# Antibody substitutions at the surface of a cold-shock domain

How does an antibody grip a surface that is both oily and charged? This site on a cold-shock DNA-binding domain protein presents aromatic and aliphatic side chains on its strands, among acidic and basic residues and polar loops. A binder has to cover the nonpolar patches without leaving buried polar groups short of partners.

Target sequence: MFKNTVLKMGRVKWYDQAEGYGVISPVDGSDEIYVSRRAIANTKNKSLNEGQNVEFSIYRSSHGLSAADVIAF

Starting antibody Fv: VH: EVQLVQSGAEVKKPGSSVKVSCKASGYTFSSHRMSWVRQAPGQGLEWMGEIIPFYDITYYAQKFQGRVTITADESTSTAYMELSSLRSEDTAVYYCARYVISYFSFDYWGQGTLVTVSS VL: NFMLTQPHSVSESPGKTVTISCTRSSGSFLRPGVQWYQQRPGSAPTTVIYRGNKRPSGVPDRFSGSIDSSSNSASLTISGLKTEDEADYYCQSLDISTYRHVFGGGTKLTVL

A model of the two together, with the target as the first chain:
Amino acid sequence: MFKNTVLKMGRVKWYDQAEGYGVISPVDGSDEIYVSRRAIANTKNKSLNEGQNVEFSIYRSSHGLSAADVIAF
Amino acid sequence: EVQLVQSGAEVKKPGSSVKVSCKASGYTFSSHRMSWVRQAPGQGLEWMGEIIPFYDITYYAQKFQGRVTITADESTSTAYMELSSLRSEDTAVYYCARYVISYFSFDYWGQGTLVTVSS
Amino acid sequence: NFMLTQPHSVSESPGKTVTISCTRSSGSFLRPGVQWYQQRPGSAPTTVIYRGNKRPSGVPDRFSGSIDSSSNSASLTISGLKTEDEADYYCQSLDISTYRHVFGGGTKLTVL
């Protein structure tokens, strides 16, 4: 398993704070991507809000594709 | 309007391969994932695999690993599913279906392609 | 890995209400919820409920969905049944841990 080190920009489409997951829309036209609470790097509560701009990388495993090292602005 | 138009019905012999096409229109092809789902006569829906065209990444159901190949051609906005070493139990209608992460659902389906494997 | 179990068939009279269950064998429906698809004979499936209880545009409000986390069960409820509702209904959920889409076995709804 490896993490893609190329940084991407996106916008939080929605985030369910109770369940700790959400979806980011990348600005580069790639598919929407799943984000979990664990992947959020820069907030005290590890939470996101709809419409926030984010910087993130792609984490690919044999079990899926998700956002990693998510930093909200 | 989003449309997914599949290739026509096929009759195959056991041991051969089939390749079904799914031409997408009405959206940016690489912006969504495409799954393949089959349905044997009188049976339920069975997910086979999915491609992420932007990254050319595929995921396959374990049952089909080694026999199925899912590909995409962005220049023609077409996804393909190839199933090899066909058996009579592979007789089914094969659907392509567009997957939307934010809805966790298949929002558009192709019309289905009947593949008949005569034993 | 989990399975989704549905009753094989349900029936009810026009104007009445029917509920179709979908029970998850392990893990929780909390992520990513459940989807419901309607399939009429000879046609491709169409979405009637996504993410547990949301309706796509064009789906009548007599279709509703719910999740009961205590029984690890989801329900599709159709009120004011019409003969056009006669179809097969499938629940589906994504197994995030193995990245695969799991379908229930399907329920044949007969409107008598």

The structures here are predicted, and every change in binding is a computational model's judgment of them, not a measurement. Binder residues carry a VH or VL label, all others belong to the target, and numbering is sequential along each chain. Each round is compared with the parent sequence, the best design so far.

## VH I57N and VL R51Y

VH Ile57 rests against target Arg60, and VL Arg51 against Trp14. What do I57N and R51Y do to affinity?

They lower it sharply in the prediction, and no reliable pose emerges. Either lost contact could matter, but the pair cannot be separated. Neither substitution is kept.

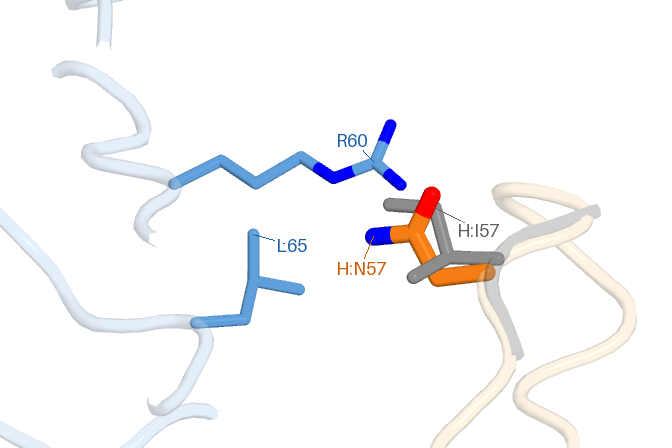
VH I57N overlaid on the parent pose, with the old side chain gray, the new one orange, and target Arg60 and Leu65 blue. In every panel, a dashed line is a polar contact in that particular model; the discussion ignores those that don't recur across predictions.

## VH I52M

VH Ile52, in CDR-H2, touches Leu65. Is I52M expected to increase affinity?

No, little change is expected, and the parent sequence stays. Methionine still meets Leu65, which suggests that a flexible nonpolar chain can stand in for isoleucine.

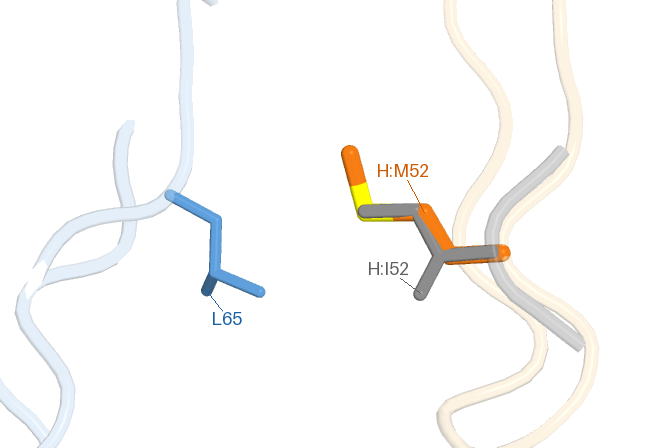
VH I52M beside target Leu65.

## VH S102I

VH Ser102, in CDR-H3, hydrogen-bonds to Lys13 and Glu32, lies against Val23, and makes backbone hydrogen bonds with Trp14 and Glu32. How does S102I look for binding?

Poor: predicted binding deteriorates greatly, so serine stays. The complex cannot be placed with confidence, but isoleucine lacks the hydroxyl and probably crowds a tight polar spot.

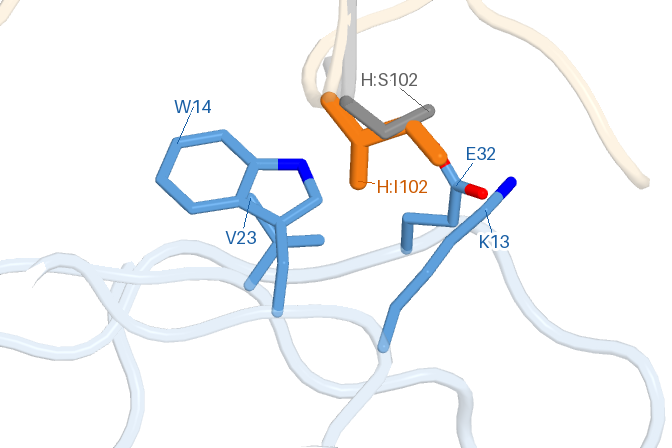
VH S102I overlaid on the parent pose, with target Lys13, Trp14, Val23 and Glu32.

## VL I96F

VL Ile96, in CDR-L3, leans on Tyr34. Should I expect I96F to boost binding?

Yes, a boost is predicted, and I96F enters the parent sequence. Phenylalanine keeps the Tyr34 contact and adds a backbone hydrogen bond with His63, while VH Tyr59 gains one to the Ser61 backbone. The ring may seat the loop better against the aromatic surface.

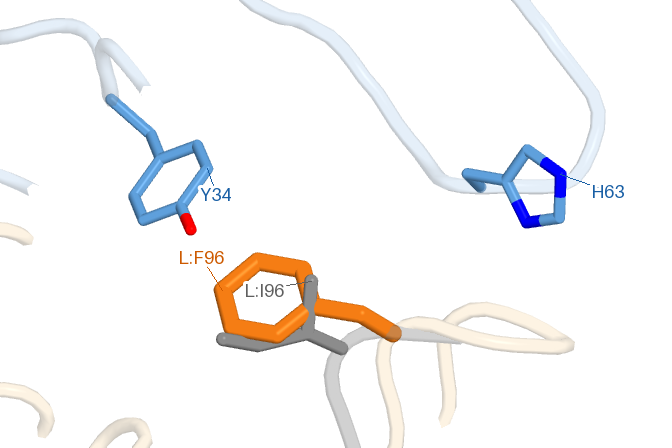
VL I96F with target Tyr34 and His63.

## VH F54W and VH I101N

VH Phe54 covers Gly29 and Ser30, while VH Ile101 contacts Val23 and Glu32. Is binding lost with F54W and I101N?

Yes, modelled binding declines steeply, leaving no trustworthy pose, and both are dropped. Tryptophan may be too large for the target loop, or asparagine too polar for Val23.

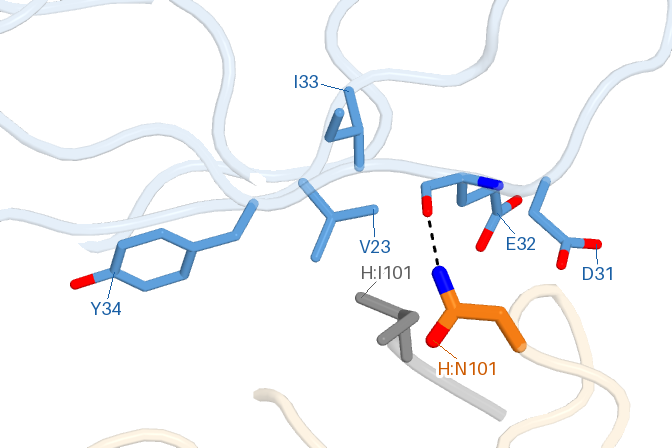
VH I101N with target Val23 and Asp31 through Tyr34.

## VH S31N and VH F54L

VH Ser31 only grazes Gly29, Asp31 and Glu32, near where VH Phe54 meets Gly29 and Ser30. After S31N and F54L, how well does the antibody bind?

Much less well, the model predicts, and the parent sequence stands. No convincing pose is found. A flat ring may suit the exposed backbone at glycine better than leucine does, though the asparagine could also be responsible.

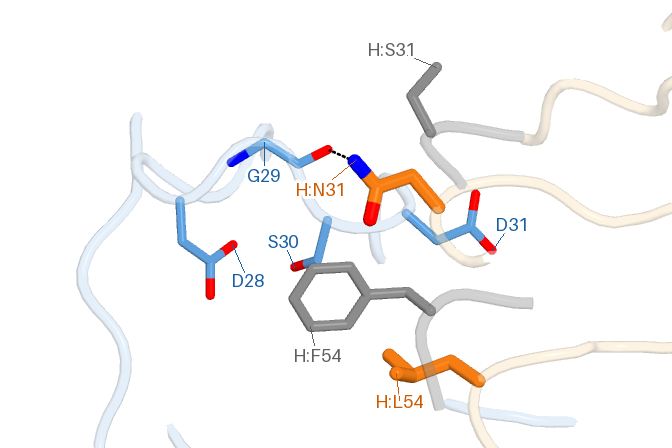
VH S31N and F54L with target Asp28, Gly29, Ser30 and Asp31.

## VH S31H and VH I101Q

VH Ser31 skims the target around Asp31, and VH Ile101 sits on Val23 and Glu32. What do S31H and I101Q do to affinity?

They greatly lower predicted affinity and are set aside. The pose is uncertain, so crowding by histidine and a polar amide beside Val23 both remain possible causes.

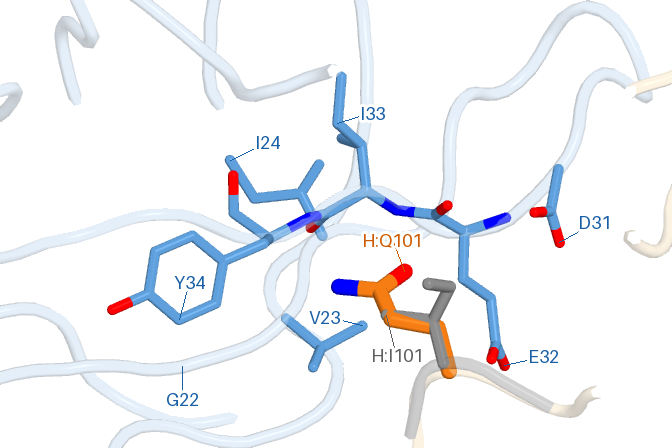
VH I101Q overlaid on the parent pose, with target residues including Val23, Glu32 and Tyr34.

## VH Y55H

VH Tyr55 hydrogen-bonds to Lys8 and Ser30 and lies against both, as well as Leu65. Is Y55H expected to increase affinity?

No, a decrease is expected, so tyrosine stays. Histidine retains only the Leu65 contact, probably because it is too short to reach the hydroxyl's partners.

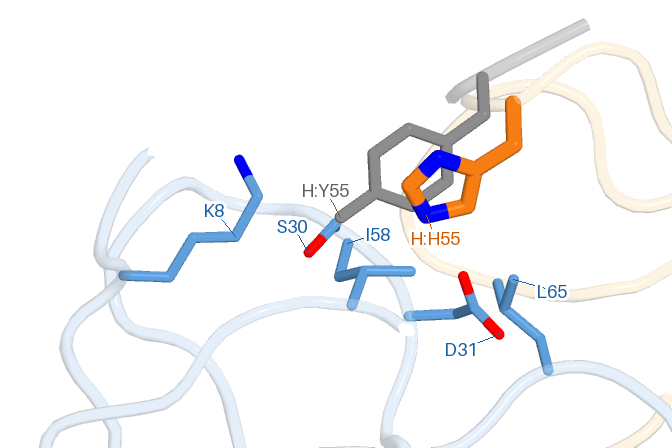
VH Y55H with target Lys8, Ser30, Asp31, Ile58 and Leu65.

## VH Y55L

The same VH Tyr55 spans Lys8, Ser30 and Leu65. How does Y55L look for binding?

Very poor: computed binding falls far, and leucine is rejected. There is no dependable pose to inspect, but the milder loss with histidine suggests that both a ring and a polar tip help here.

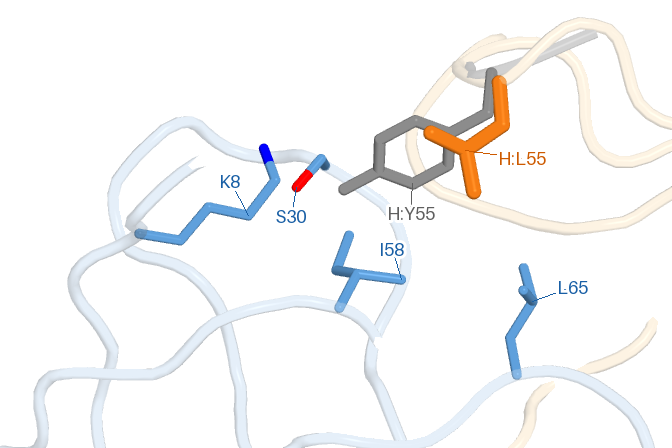
VH Y55L with target Lys8, Ser30, Ile58 and Leu65.

## VH I101V and VL L30S

VH Ile101 contacts Val23 and Glu32, while VL Leu30 has no consistent partner in this parent sequence. Should I expect I101V and L30S to boost binding?

Yes, a large boost is predicted, and both are carried forward. Valine keeps the old contacts and adds Ile33, and serine hydrogen-bonds to Glu19. A smaller nonpolar side chain may let CDR-H3 settle closer, and a hydroxyl suits an acidic loop, but neither substitution can be credited alone.

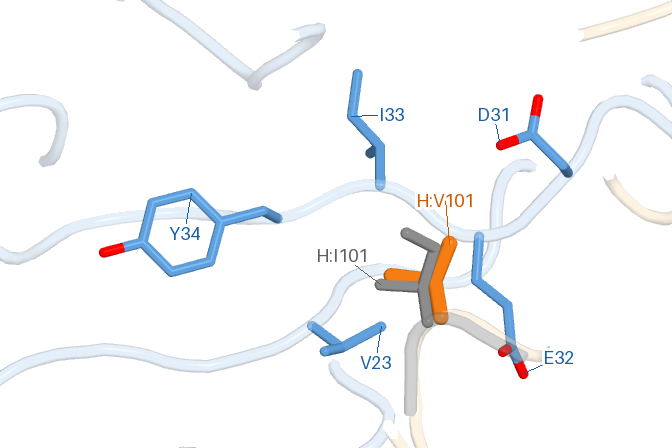
VH I101V with target Val23 and Asp31 through Tyr34.

## VH I52F

VH Ile52 still rests on Leu65. Is binding lost with I52F?

Yes, predicted binding declines, and isoleucine stays. Phenylalanine reaches Leu65, but hydrogen bonds disappear between VH Tyr59 and the Gly64 backbone and between VL Ser30 and Glu19. The rigid ring may nudge the antibody out of position.

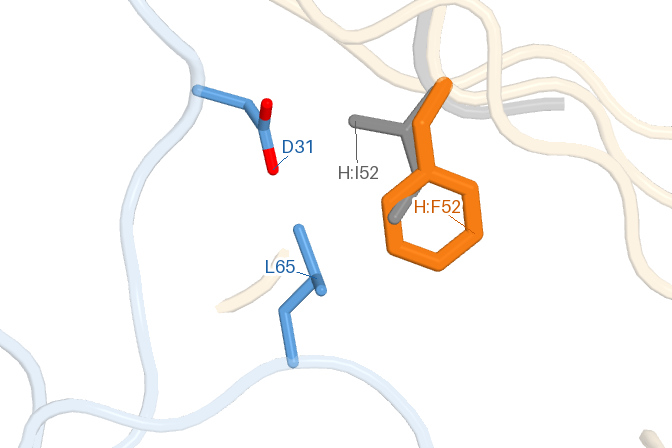
VH I52F with target Asp31 and Leu65.

## VH I57D and VL S97T

VH Ile57 lies along Arg60, and VL Ser97 makes a backbone hydrogen bond with His63. After I57D and S97T, how well does the antibody bind?

Less well than before, by prediction, so neither is kept. Aspartate forms a salt bridge with Arg60, but threonine hardly reaches His63, and VH Tyr59 loses its bonds to the Ser61 and Gly64 backbone. The new charge pair apparently does not repay a looser hold on this loop.

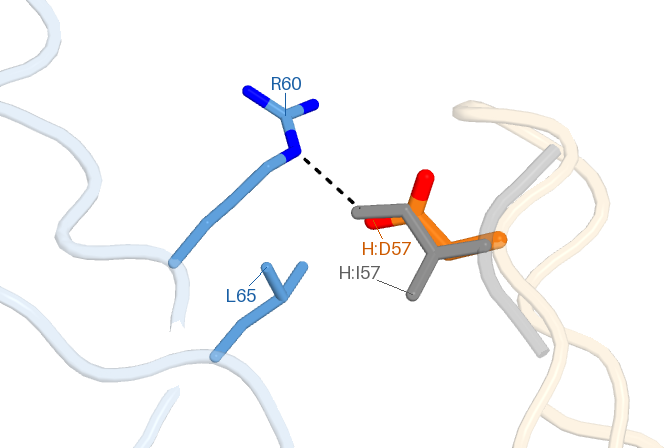
VH I57D with target Arg60 and Leu65.

## VH I52D

VH Ile52 gives Leu65 a nonpolar partner. What does I52D do to affinity?

It lowers computed affinity severely and is discarded. Aspartate scarcely meets Leu65, and VH Tyr59 again loses its bonds to the target backbone. Placing a charge beside leucine probably costs more than the contacts gained elsewhere return.

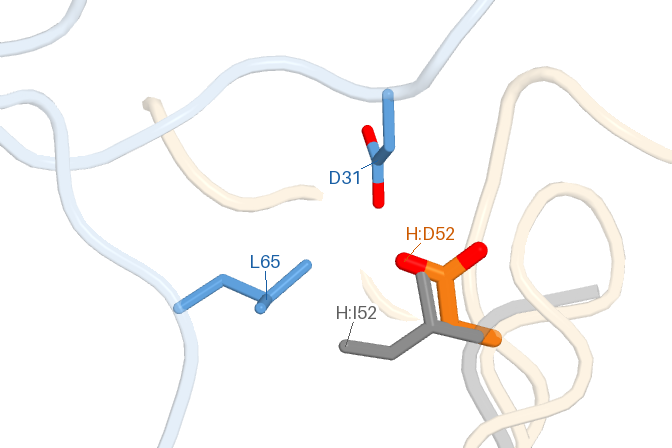
VH I52D with target Asp31 and Leu65.

## VH Y59L

VH Tyr59 lies against Gly64 and hydrogen-bonds to the backbone of Ser61 and Gly64. Is Y59L expected to increase affinity?

No, a large decrease is expected, and tyrosine remains. Leucine makes no lasting target contact, and VL Phe96 loses its backbone bond with His63. Holding this loop seems to take tyrosine's reach and hydroxyl.

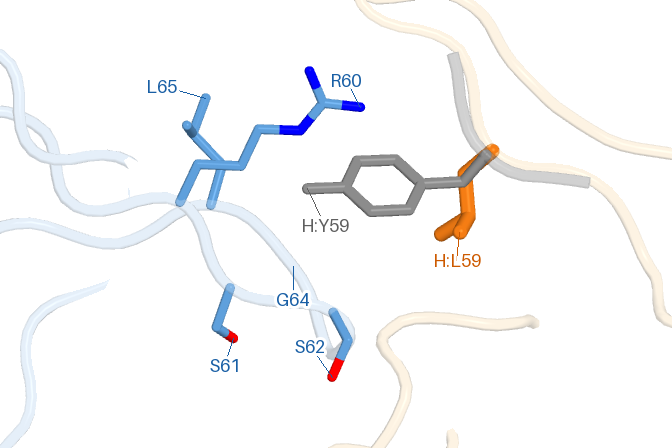
VH Y59L with target Arg60, Ser61, Ser62, Gly64 and Leu65.

## VH F104M

VH Phe104, in CDR-H3, presses against Trp14 and Tyr21. How does F104M look for binding?

Promising: predicted binding improves, and F104M joins the parent sequence. Methionine keeps both contacts and reaches Tyr34, which also gains packing from VH Val101 and a hydrogen bond from VH Tyr99. A flexible chain may fit among the target's rings better than another ring does, outweighing some contacts lost by VL Ser30 and VL Arg31.

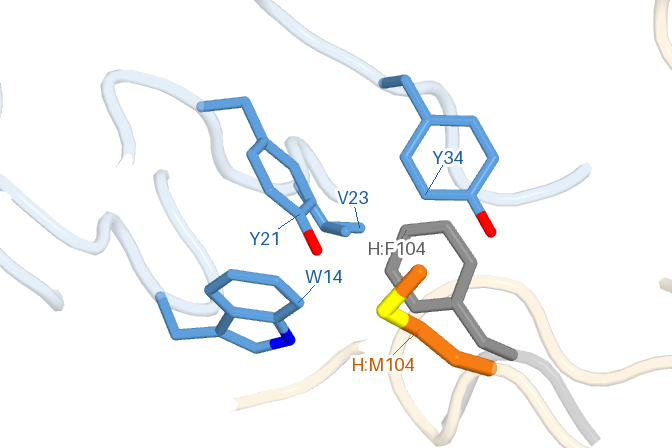
VH F104M with target Trp14, Tyr21, Val23 and Tyr34.

## VL F96R

VL Phe96 now touches both Tyr21 and Tyr34. Is binding lost with F96R?

Yes, modelled binding declines, so phenylalanine stays. Arginine holds Tyr21 but gives up Tyr34, and neighbouring VL Ser97 loses its backbone bond with His63. Despite new contacts nearby, a charged chain seems a poorer match for the two tyrosines.

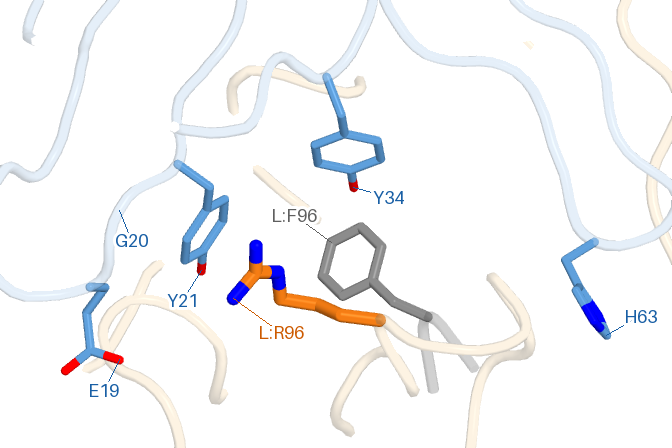
VL F96R with target Glu19, Gly20, Tyr21, Tyr34 and His63.

## VL R31Y and VL F96Y

VL Arg31 forms salt bridges with Asp16 and Glu19, and VL Phe96 contacts Tyr21 and Tyr34. Should I expect R31Y and F96Y to boost binding?

No, a steep decline is predicted, and neither is adopted. VL Tyr31 finds no stable partner, while VL Tyr96 shifts to Ser62 and His63. The lost salt bridges are a plausible cause, though the ring's departure from the target tyrosines may contribute.

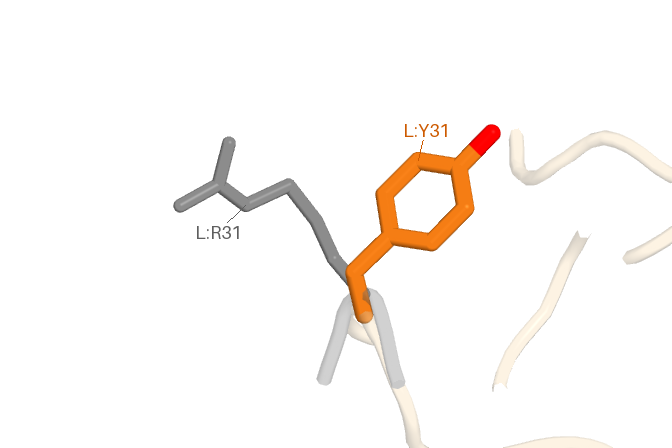
VL R31Y with the parent binder overlaid on the new pose and no target residue near enough to draw.

## What does this target want from a binder?

The best design combines VH I101V and F104M with VL L30S and I96F. It is predicted to bind far better than the start, through a confidently modelled interface.

Final sequence: VH: EVQLVQSGAEVKKPGSSVKVSCKASGYTFSSHRMSWVRQAPGQGLEWMGEIIPFYDITYYAQKFQGRVTITADESTSTAYMELSSLRSEDTAVYYCARYVVSYMSFDYWGQGTLVTVSS VL: NFMLTQPHSVSESPGKTVTISCTRSSGSFSRPGVQWYQQRPGSAPTTVIYRGNKRPSGVPDRFSGSIDSSSNSASLTISGLKTEDEADYYCQSLDFSTYRHVFGGGTKLTVL

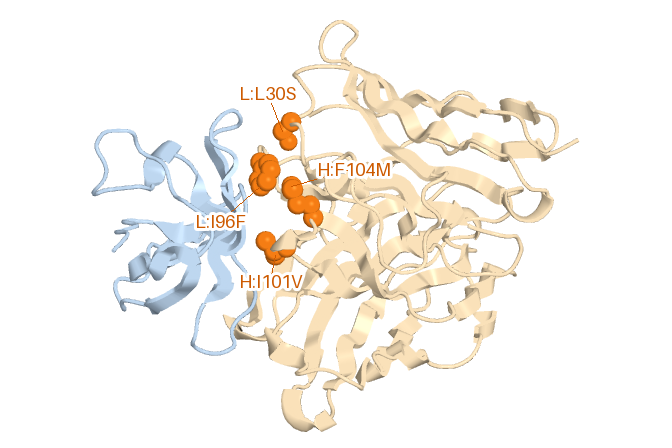
The whole final complex, with the target pale blue, the binder pale orange and the substituted side chains as orange spheres.

Over Trp14, Tyr21, Val23 and Tyr34, the predictions favor nonpolar side chains whose shape matters more than their bulk: flexible VH Met104, aromatic VL Phe96 and, on paired evidence only, compact VH Val101. At Leu65 they favor an aliphatic partner such as VH Ile52, with methionine about as good.

Around that core, they favor well-placed hydroxyls: small VH Ser102 at Glu32, VH Tyr55 at Lys8, and VH Tyr59 at the backbone of Ser61 and Gly64. VL Arg31 pairs with Asp16 and Glu19, VL Ser30 bonds to Tyr21, VH Phe54 covers Gly29 and VH Ile57 meets Arg60, although none of these is tested alone.

The predictions argue against a charge or a ring in place of VH Ile52, a charge in place of VL Phe96, nonpolar bulk in place of VH Ser102, shorter replacements for VH Tyr55 or VH Tyr59, and probably amides in place of VH Val101.